# Mutating a nanobody against precorrin methylase

The surface this nanobody covers is a patch of helices, strands and loops on precorrin methylase from Rhodobacterales, whose sequence here may be a single domain. Every structure and binding effect below is a computational prediction, not a measurement.

Target: MKIAGIGFRSGATIGSVLDAMERAGATGLRRLAVPAAKRDDPLISELIAQGFEVTPIPCETLARIATPTQSRISLHVYGTGSVAEACALAAGANSRLLVVRVVSADRMATAALAETGENS

Starting nanobody: EVQLVESGGGLVQPGGSLRLSCAASGYTFSSADNGWYRQAPGKGREFVAAISFYGYPNYADSVKGRFTISRDNSKNTVYLQMNSLRAEDTAVYYCAAWEDFDTDEQYWGQGTQVTVSS

Predicted structure:
């Protein structure tokens, strides 16, 4: 099963997320993983209303996950090289990254794509 | 126009405490990440602590357990509580802010001097 890991900033729109997903080759994918701290952001409610399955990932889990992308800002702020990659890898068992982090054109959202052994 | 104004620096004895404040304006504070960096004479700028817009903190190993970062969205202010100060903490401390994920666009304050000396 494929899962898209999503990072976003306040003010991101659903268009921001969809653009990042398209750039990650995840167009049409419905399974998303996001940081648990963003669970109450209005964008999450909007994604769920559009039929996405959103899995929240605890911050302490994210900080333990090694990622190919090594953003200095992400490391300093979140303890991981990429929030999107860490979310995608953490959402399932025995996950492998298929697409490293990409950024939406408006720079408000990020996406990464992982494949999980779960349900395959 | 983005402005970050640090305050609270000064001279303190080893083992002492200081609280730094960073007053922010010109951007949506509640949607930005903030952090503190420091620069000692003759050295590069070094990460100290950061706090995400959700309130999740992260620290450099050298300050863990001694420094605490916090934010107050009602005052658009980020704080750095520095306890058990040491001579090696002597530096100019800079407040920083980030509004997006994949940019070199960082906002910096002018810095506040912290001197730890007996």
């Amino acid at each position: 099963m494929k899962i898209a890991g999503i990072g976003f900033r306040s003010g991101a729109t659903i268009g921001s997320v969809l653009d990042a997903m398209e750039r990650a080759g995840a167009t049409g994918l419905r399974r998303l993983a996001v940081p648990a701290a963003k669970r109450d952001d209005p964008l999450i409610s909007e994604l769920i209303a559009q039929g996405f399955e959103v899995t929240p990932i605890p911050c302490e889990t994210l900080a333990r996950i090694a990622t190919p992308t090594q953003s200095r800002i992400s490391l300093h702020v979140y303890g991981t090289g990429s929030v999107a990659e860490a979310c995608a890898l953490a959402a399932g068992a025995n996950s492998r990254l298929l697409v490293v982090r990409v950024v939406s054109a408006d720079r408000m959202a990020t996406a990464a794509l992982a494949e999980t052994g779960e349900n395959s | 126009e983005v402005q970050l104004v640090e305050s609270g620096g000064g001279l303190v004895q080893p083992g002492g405490s200081l609280r730094l404040s960073c007053a922010a304006s010109g951007y949506t504070f509640s949607s930005a990440d903030n952090g503190w960096y420091r620069q000692a004479p003759g050295k590069g700028r070094e990460f100290v602590a950061a706090i995400s817009f959700y309130g999740y903190p992260n620290y450099a190993d050298s300050v863990k357990g001694r420094f605490t970062i916090s934010r107050d969205n009602s005052k658009n202010t980020v704080y750095l509580q520095m306890n058990s100060l040491r001579a090696e903490d002597t530096a100019v401390y800079y407040c920083a802010a980030w509004e997006d994920f994949d940019t070199d666009e960082q906002y910096w304050g002018q810095g506040t001097q912290v001197t730890v000396s007996s």

Numbering runs sequentially along each chain, without an antibody scheme. At the start, binder D33, Y37, F47, A50, S52, N58 and W98 surround the target helix bearing I73, H76, V77 and Y78. Binder F53 and Y54 reach target K38 and A37, while D100 and D102 in CDR3 meet target R9 and R101.

Each variant mutates the running best, initially the starting nanobody, and is compared with it. Mutations come in pairs, so their individual effects are uncertain.

## Y to E at position 54, E to Y at position 105

Predicted binding is weaker. Binder Y54 in CDR2 rests on target A37, whereas E105 in CDR3 has no steady partner. The variant cannot be placed reliably, so its contacts are unknown, but glutamate may suit alanine's nonpolar surface poorly.

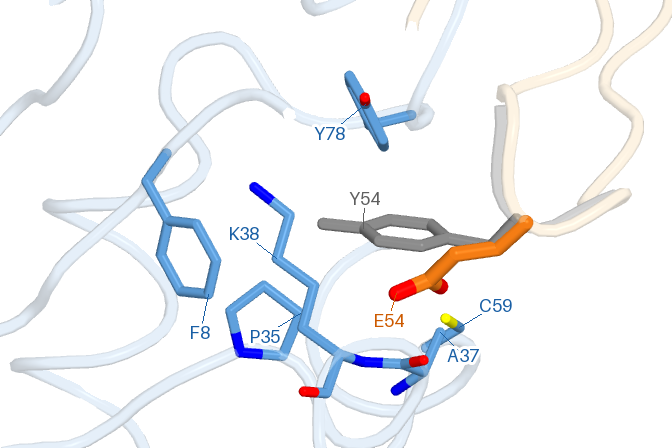
Y to E at position 54 near target A37 and K38, overlaid on the earlier pose, with the old side chain gray, the new one orange and target residues blue. These views use one predicted model apiece and draw its polar contacts as dashes; the text goes by what most predictions agree on, which may be fewer bonds.

## W to Q at position 98, T to W at position 103

This CDR3 pair is predicted to be neutral and is not kept. Binder W98 covers target I73 and V77, but glutamine reaches only I73. Binder T103 grazes the target, whereas tryptophan spreads over F8, R9 and R107 through T110. The gain may offset the loss.

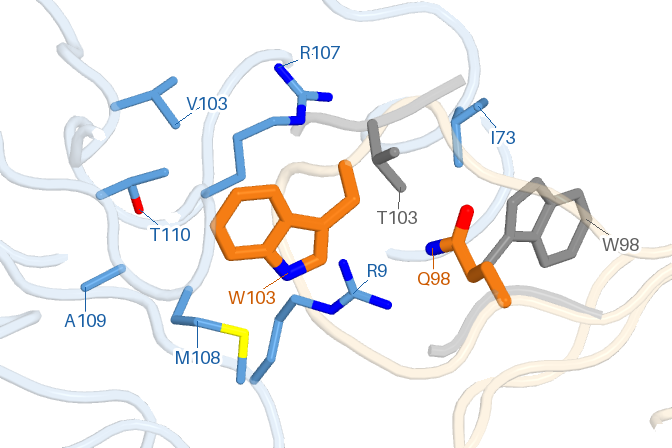
W to Q at position 98 and T to W at position 103 near target I73 and M108, with the old binder overlaid on the new pose.

## Y to L at position 56, N to Q at position 58

The calculation disfavors these CDR2 mutations and finds no dependable pose. Binder Y56 only brushes target A63 and V77, but N58 hydrogen-bonds to the backbone of target H76. The longer glutamine could misalign that bond.

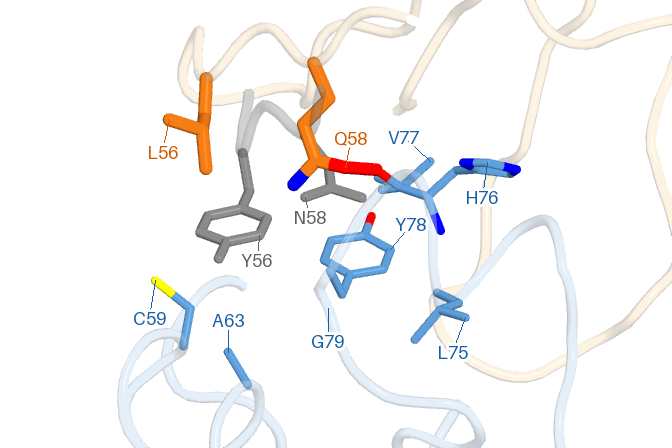
Y to L at position 56 and N to Q at position 58 near target A63, H76 and V77.

## S to D at position 31, Y to G at position 56

The predicted effect is negative, with the binding mode unresolved. Binder S31 in CDR1 scarcely meets target S10, and Y56 is also peripheral, so the contacts do not explain the result. Glycine might loosen CDR2.

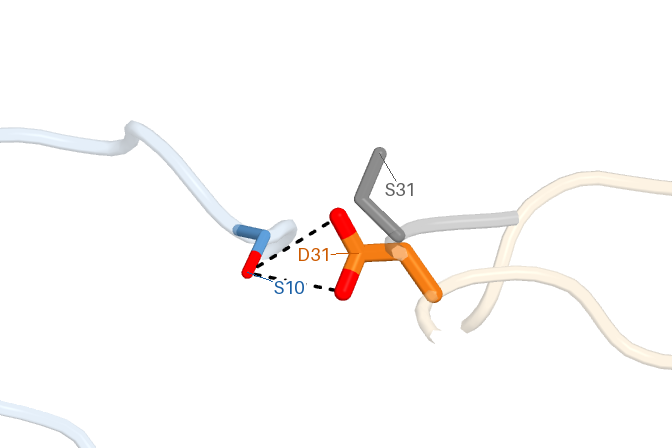
S to D at position 31 beside target S10.

## S to L at position 52, F to D at position 101

The modelled interaction gets weaker, and no convincing complex emerges. Binder S52 sits against target Y78, where leucine may be too bulky. Binder F101 lightly touches target G7, F8 and K38, and aspartate there adds charge to an already acidic CDR3.

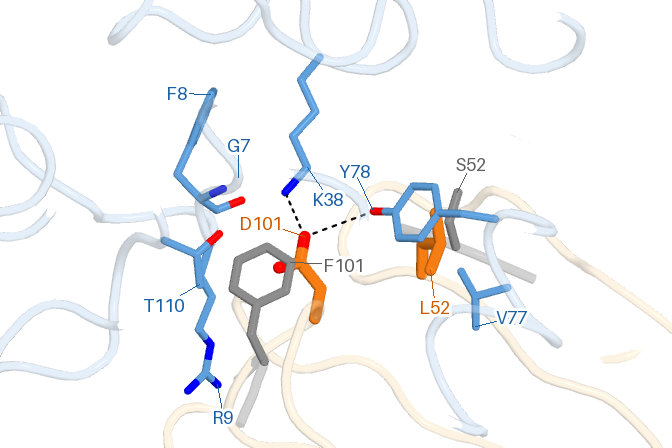
S to L at position 52 and F to D at position 101 near target Y78, F8 and K38.

## D to K at position 33, E to R at position 99

These charge reversals are predicted to be deleterious, leaving the pose uncertain. Binder D33 lies against target V77 and Y78 and accepts a hydrogen bond from Y78, a role lysine cannot fill. Binder E99 skims target R9, which could repel an arginine.

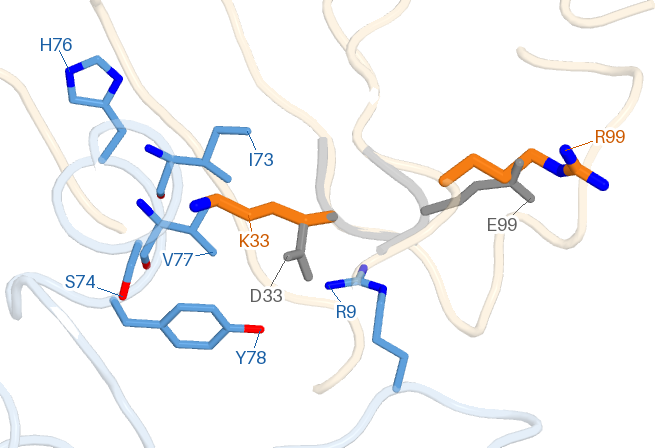
D to K at position 33 and E to R at position 99 near target Y78 and R9, overlaid on the earlier pose.

## S to D at position 52, Y to R at position 56

Predicted binding weakens, without a trustworthy pose. Charged groups replace binder S52, against target Y78, and Y56, near target A63 and V77. Shedding their water beside this largely nonpolar surface may be costly.

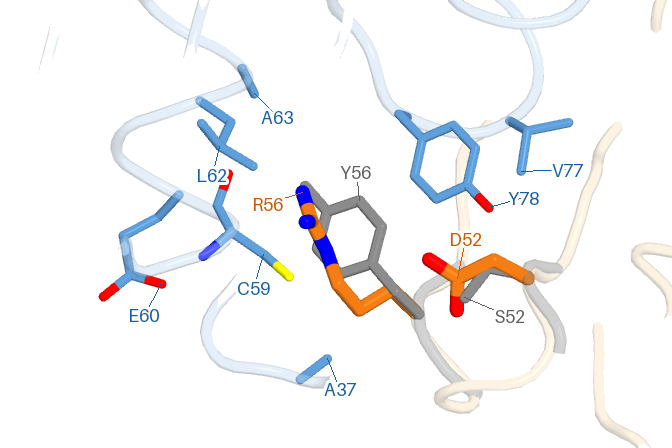
S to D at position 52 and Y to R at position 56 near target A63, V77 and Y78, overlaid on the earlier pose.

## S to V at position 31, D to E at position 33

This CDR1 pair is disfavored by the calculation, which cannot settle on an arrangement. Binder S31 has little contact to lose. Glutamate keeps the charge of binder D33, but its extra length may spoil the hydrogen bond to target Y78.

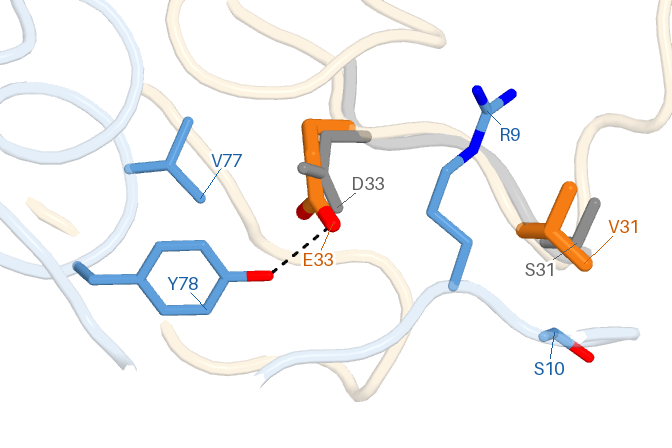
S to V at position 31 and D to E at position 33 near target S10, V77 and Y78.

## Y to N at position 54, Y to R at position 56

The predicted effect is negative, and the complex is poorly defined. Both CDR2 rings give way to polar groups, plausibly poor partners for target A37, which binder Y54 covers, and for A63 and V77, beside binder Y56.

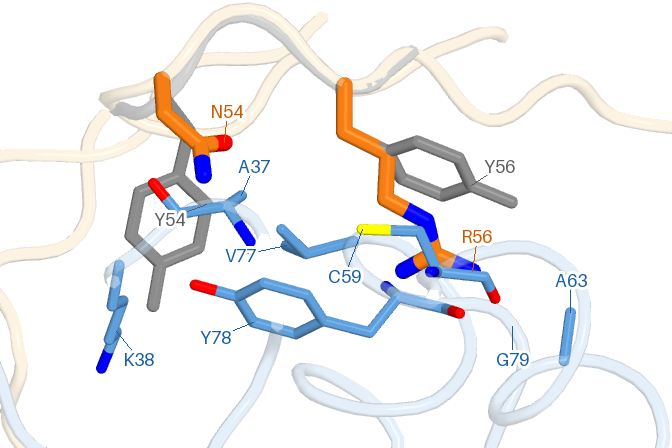
Y to N at position 54 and Y to R at position 56 near target A37, A63 and V77, overlaid on the earlier pose.

## F to L at position 53, F to V at position 101

Predicted binding is much stronger, and this variant becomes the running best. Binder L53 keeps the contact with target K38 and adds A37. Where binder F101 made only glancing contact, V101 nestles among target I73, S74, V77, Y78 and V83. A compact, branched side chain apparently fits a hydrophobic recess that the ring did not occupy.

Binder Y54 also gains hydrogen bonds to the backbone of target A36 and I57, so the benefit may extend beyond the mutated positions.

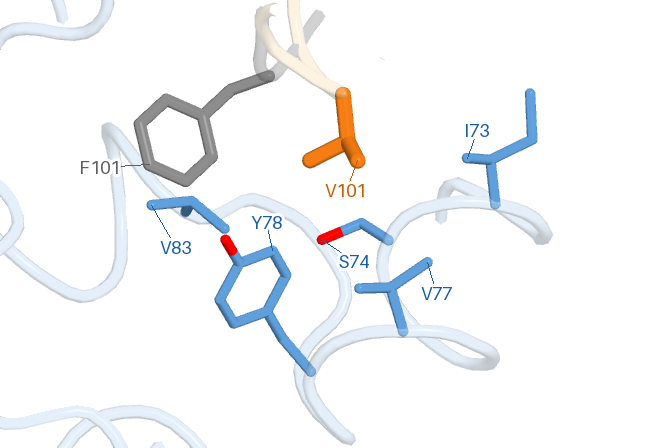
F to V at position 101 among target I73, V77, Y78 and V83, with the old binder overlaid on the new pose.

## W to I at position 98, D to Y at position 100

The modelled interaction gets much weaker. Binder I98 still meets target I73 and V77, though with a smaller side chain. In the running best, binder D100 lies on target G7 and F8, hydrogen-bonds to the F8 backbone and forms a salt bridge with K38. Tyrosine trades these for packing on target R9 and T110.

Binder Y54 loses its backbone bonds too, while D104 and Q106 pick up target I73, suggesting an unfavorable shift of the interface.

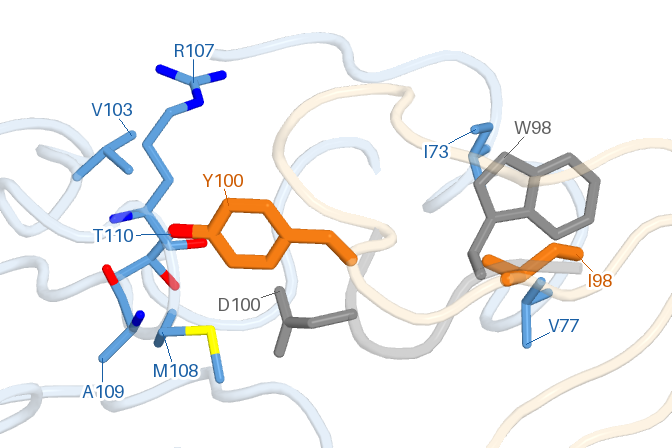
W to I at position 98 and D to Y at position 100, with target I73, V77 and T110.

## L to I at position 53, D to E at position 102

These conservative mutations are predicted to be deleterious. Binder I53 retains target A37 and K38. Like D102, binder E102 bonds to target S82, the backbone of V83 and A84, and the charged end of R101. However, it loses the packing on T110 and a backbone hydrogen bond with R101.

Binder D104 also loses its salt bridge to target R101, and E105 switches from target R107 to R9. The longer acid may displace its neighbors.

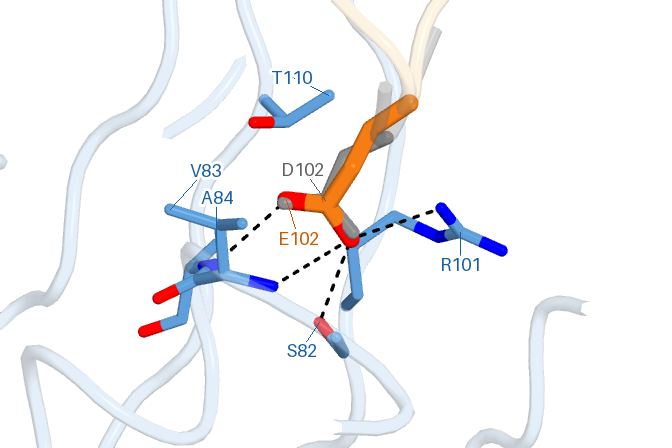
D to E at position 102 among target S82, V83, A84 and R101.

## S to N at position 52, T to L at position 103

The calculation favors this pair, and both mutations carry forward. Binder N52 rests on target Y78 as serine did. Binder L103 keeps target R9 and exchanges a backbone hydrogen bond with R107 for packing on target V103, M108 and T110, while binder E105 moves from R107 to R9. The added hydrophobic contact is a plausible source of the gain.

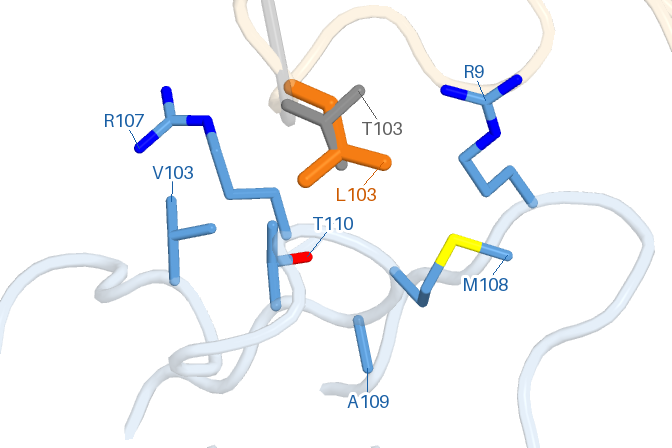
T to L at position 103 near target R9, V103, M108 and T110.

## S to N at position 31, D to L at position 33

The predicted effect is strongly negative, and no credible pose remains. Binder S31 is marginal, near target S10 and K38. Leucine cannot reproduce the hydrogen bond from binder D33 to target Y78, making that the likelier cause.

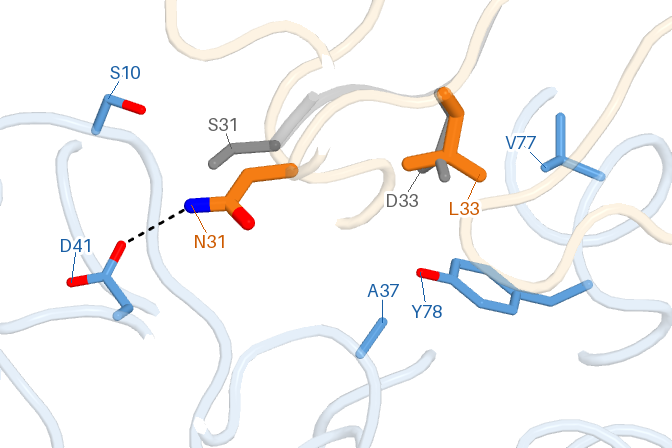
S to N at position 31 and D to L at position 33 near target S10, V77 and Y78.

## Y to L at position 54, D to Y at position 100

Predicted binding is stronger, giving a new running best. Binder L54 keeps only target A37, surrendering tyrosine's broad packing and backbone bonds. Binder Y100 gives up aspartate's bonds to target F8 and K38, but covers G7, F8, R9, V83 and T110 and hydrogen-bonds to T110. Binder D102 gains a bond to T110 too.

These CDR3 gains seem to outweigh the losses. Y100 sat differently when paired with I98, so its value probably depends on its neighbors.

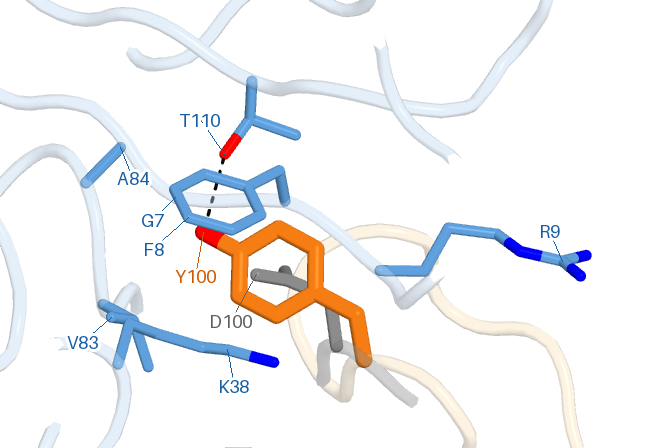
D to Y at position 100 among target G7, F8, R9, V83 and T110.

## D to N at position 33, L to A at position 54

The calculation strongly disfavors this variant. Binder N33 preserves the packing on target V77 and Y78 and the hydrogen bond to Y78, but lacks aspartate's charge. Binder A54 touches target C59 instead of A37. Farther away, binder D102 loses its bond to target T110, L103 its backbone bond to R107, and D104 its salt bridge to R101. Either mutation could be responsible.

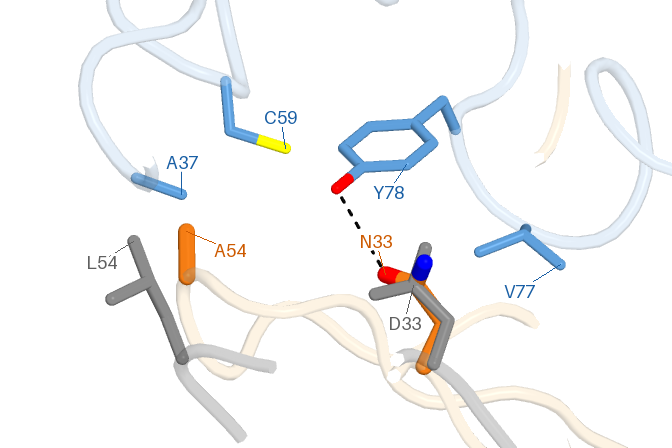
D to N at position 33 and L to A at position 54 near target Y78, A37 and C59.

## What the target wants

The best design overall carries N52, L53, L54, Y100, V101 and L103. Its predicted binding is much stronger than the starting nanobody's, with a confidently modelled interface.

Final nanobody: EVQLVESGGGLVQPGGSLRLSCAASGYTFSSADNGWYRQAPGKGREFVAAINLLGYPNYADSVKGRFTISRDNSKNTVYLQMNSLRAEDTAVYYCAAWEYVDLDEQYWGQGTQVTVSS

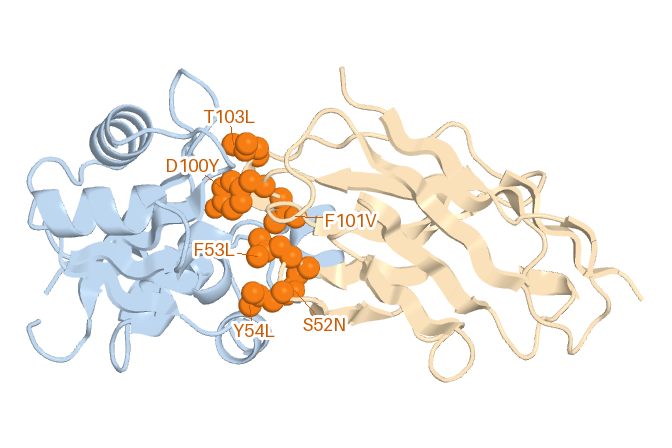
The final complex, with the target pale blue, the binder pale orange and mutated side chains as orange spheres.

Around the target helix from I73 to Y78, the predictions favor hydrophobic cover from binder W98 and the compact V101, with precise polar partners alongside. Binder D33 bonds to target Y78, and binder Y37 and N58 bond to target H76. Small, neutral polar residues suit binder position 52, and leucines at 53 and 54 cover target A37.

Near target F8, R9 and T110, the predictions favor tyrosine at binder position 100, in the company of W98, and leucine at 103. Acidic side chains match the target's arginines: binder E99 pairs with R9, D102 and D104 with R101, and E105 with R107.

The predictions argue against replacing binder D33 or Y56, lengthening D102, or adding charge to CDR2. Each of these changes was tried only alongside another mutation, so the cautions remain inferences.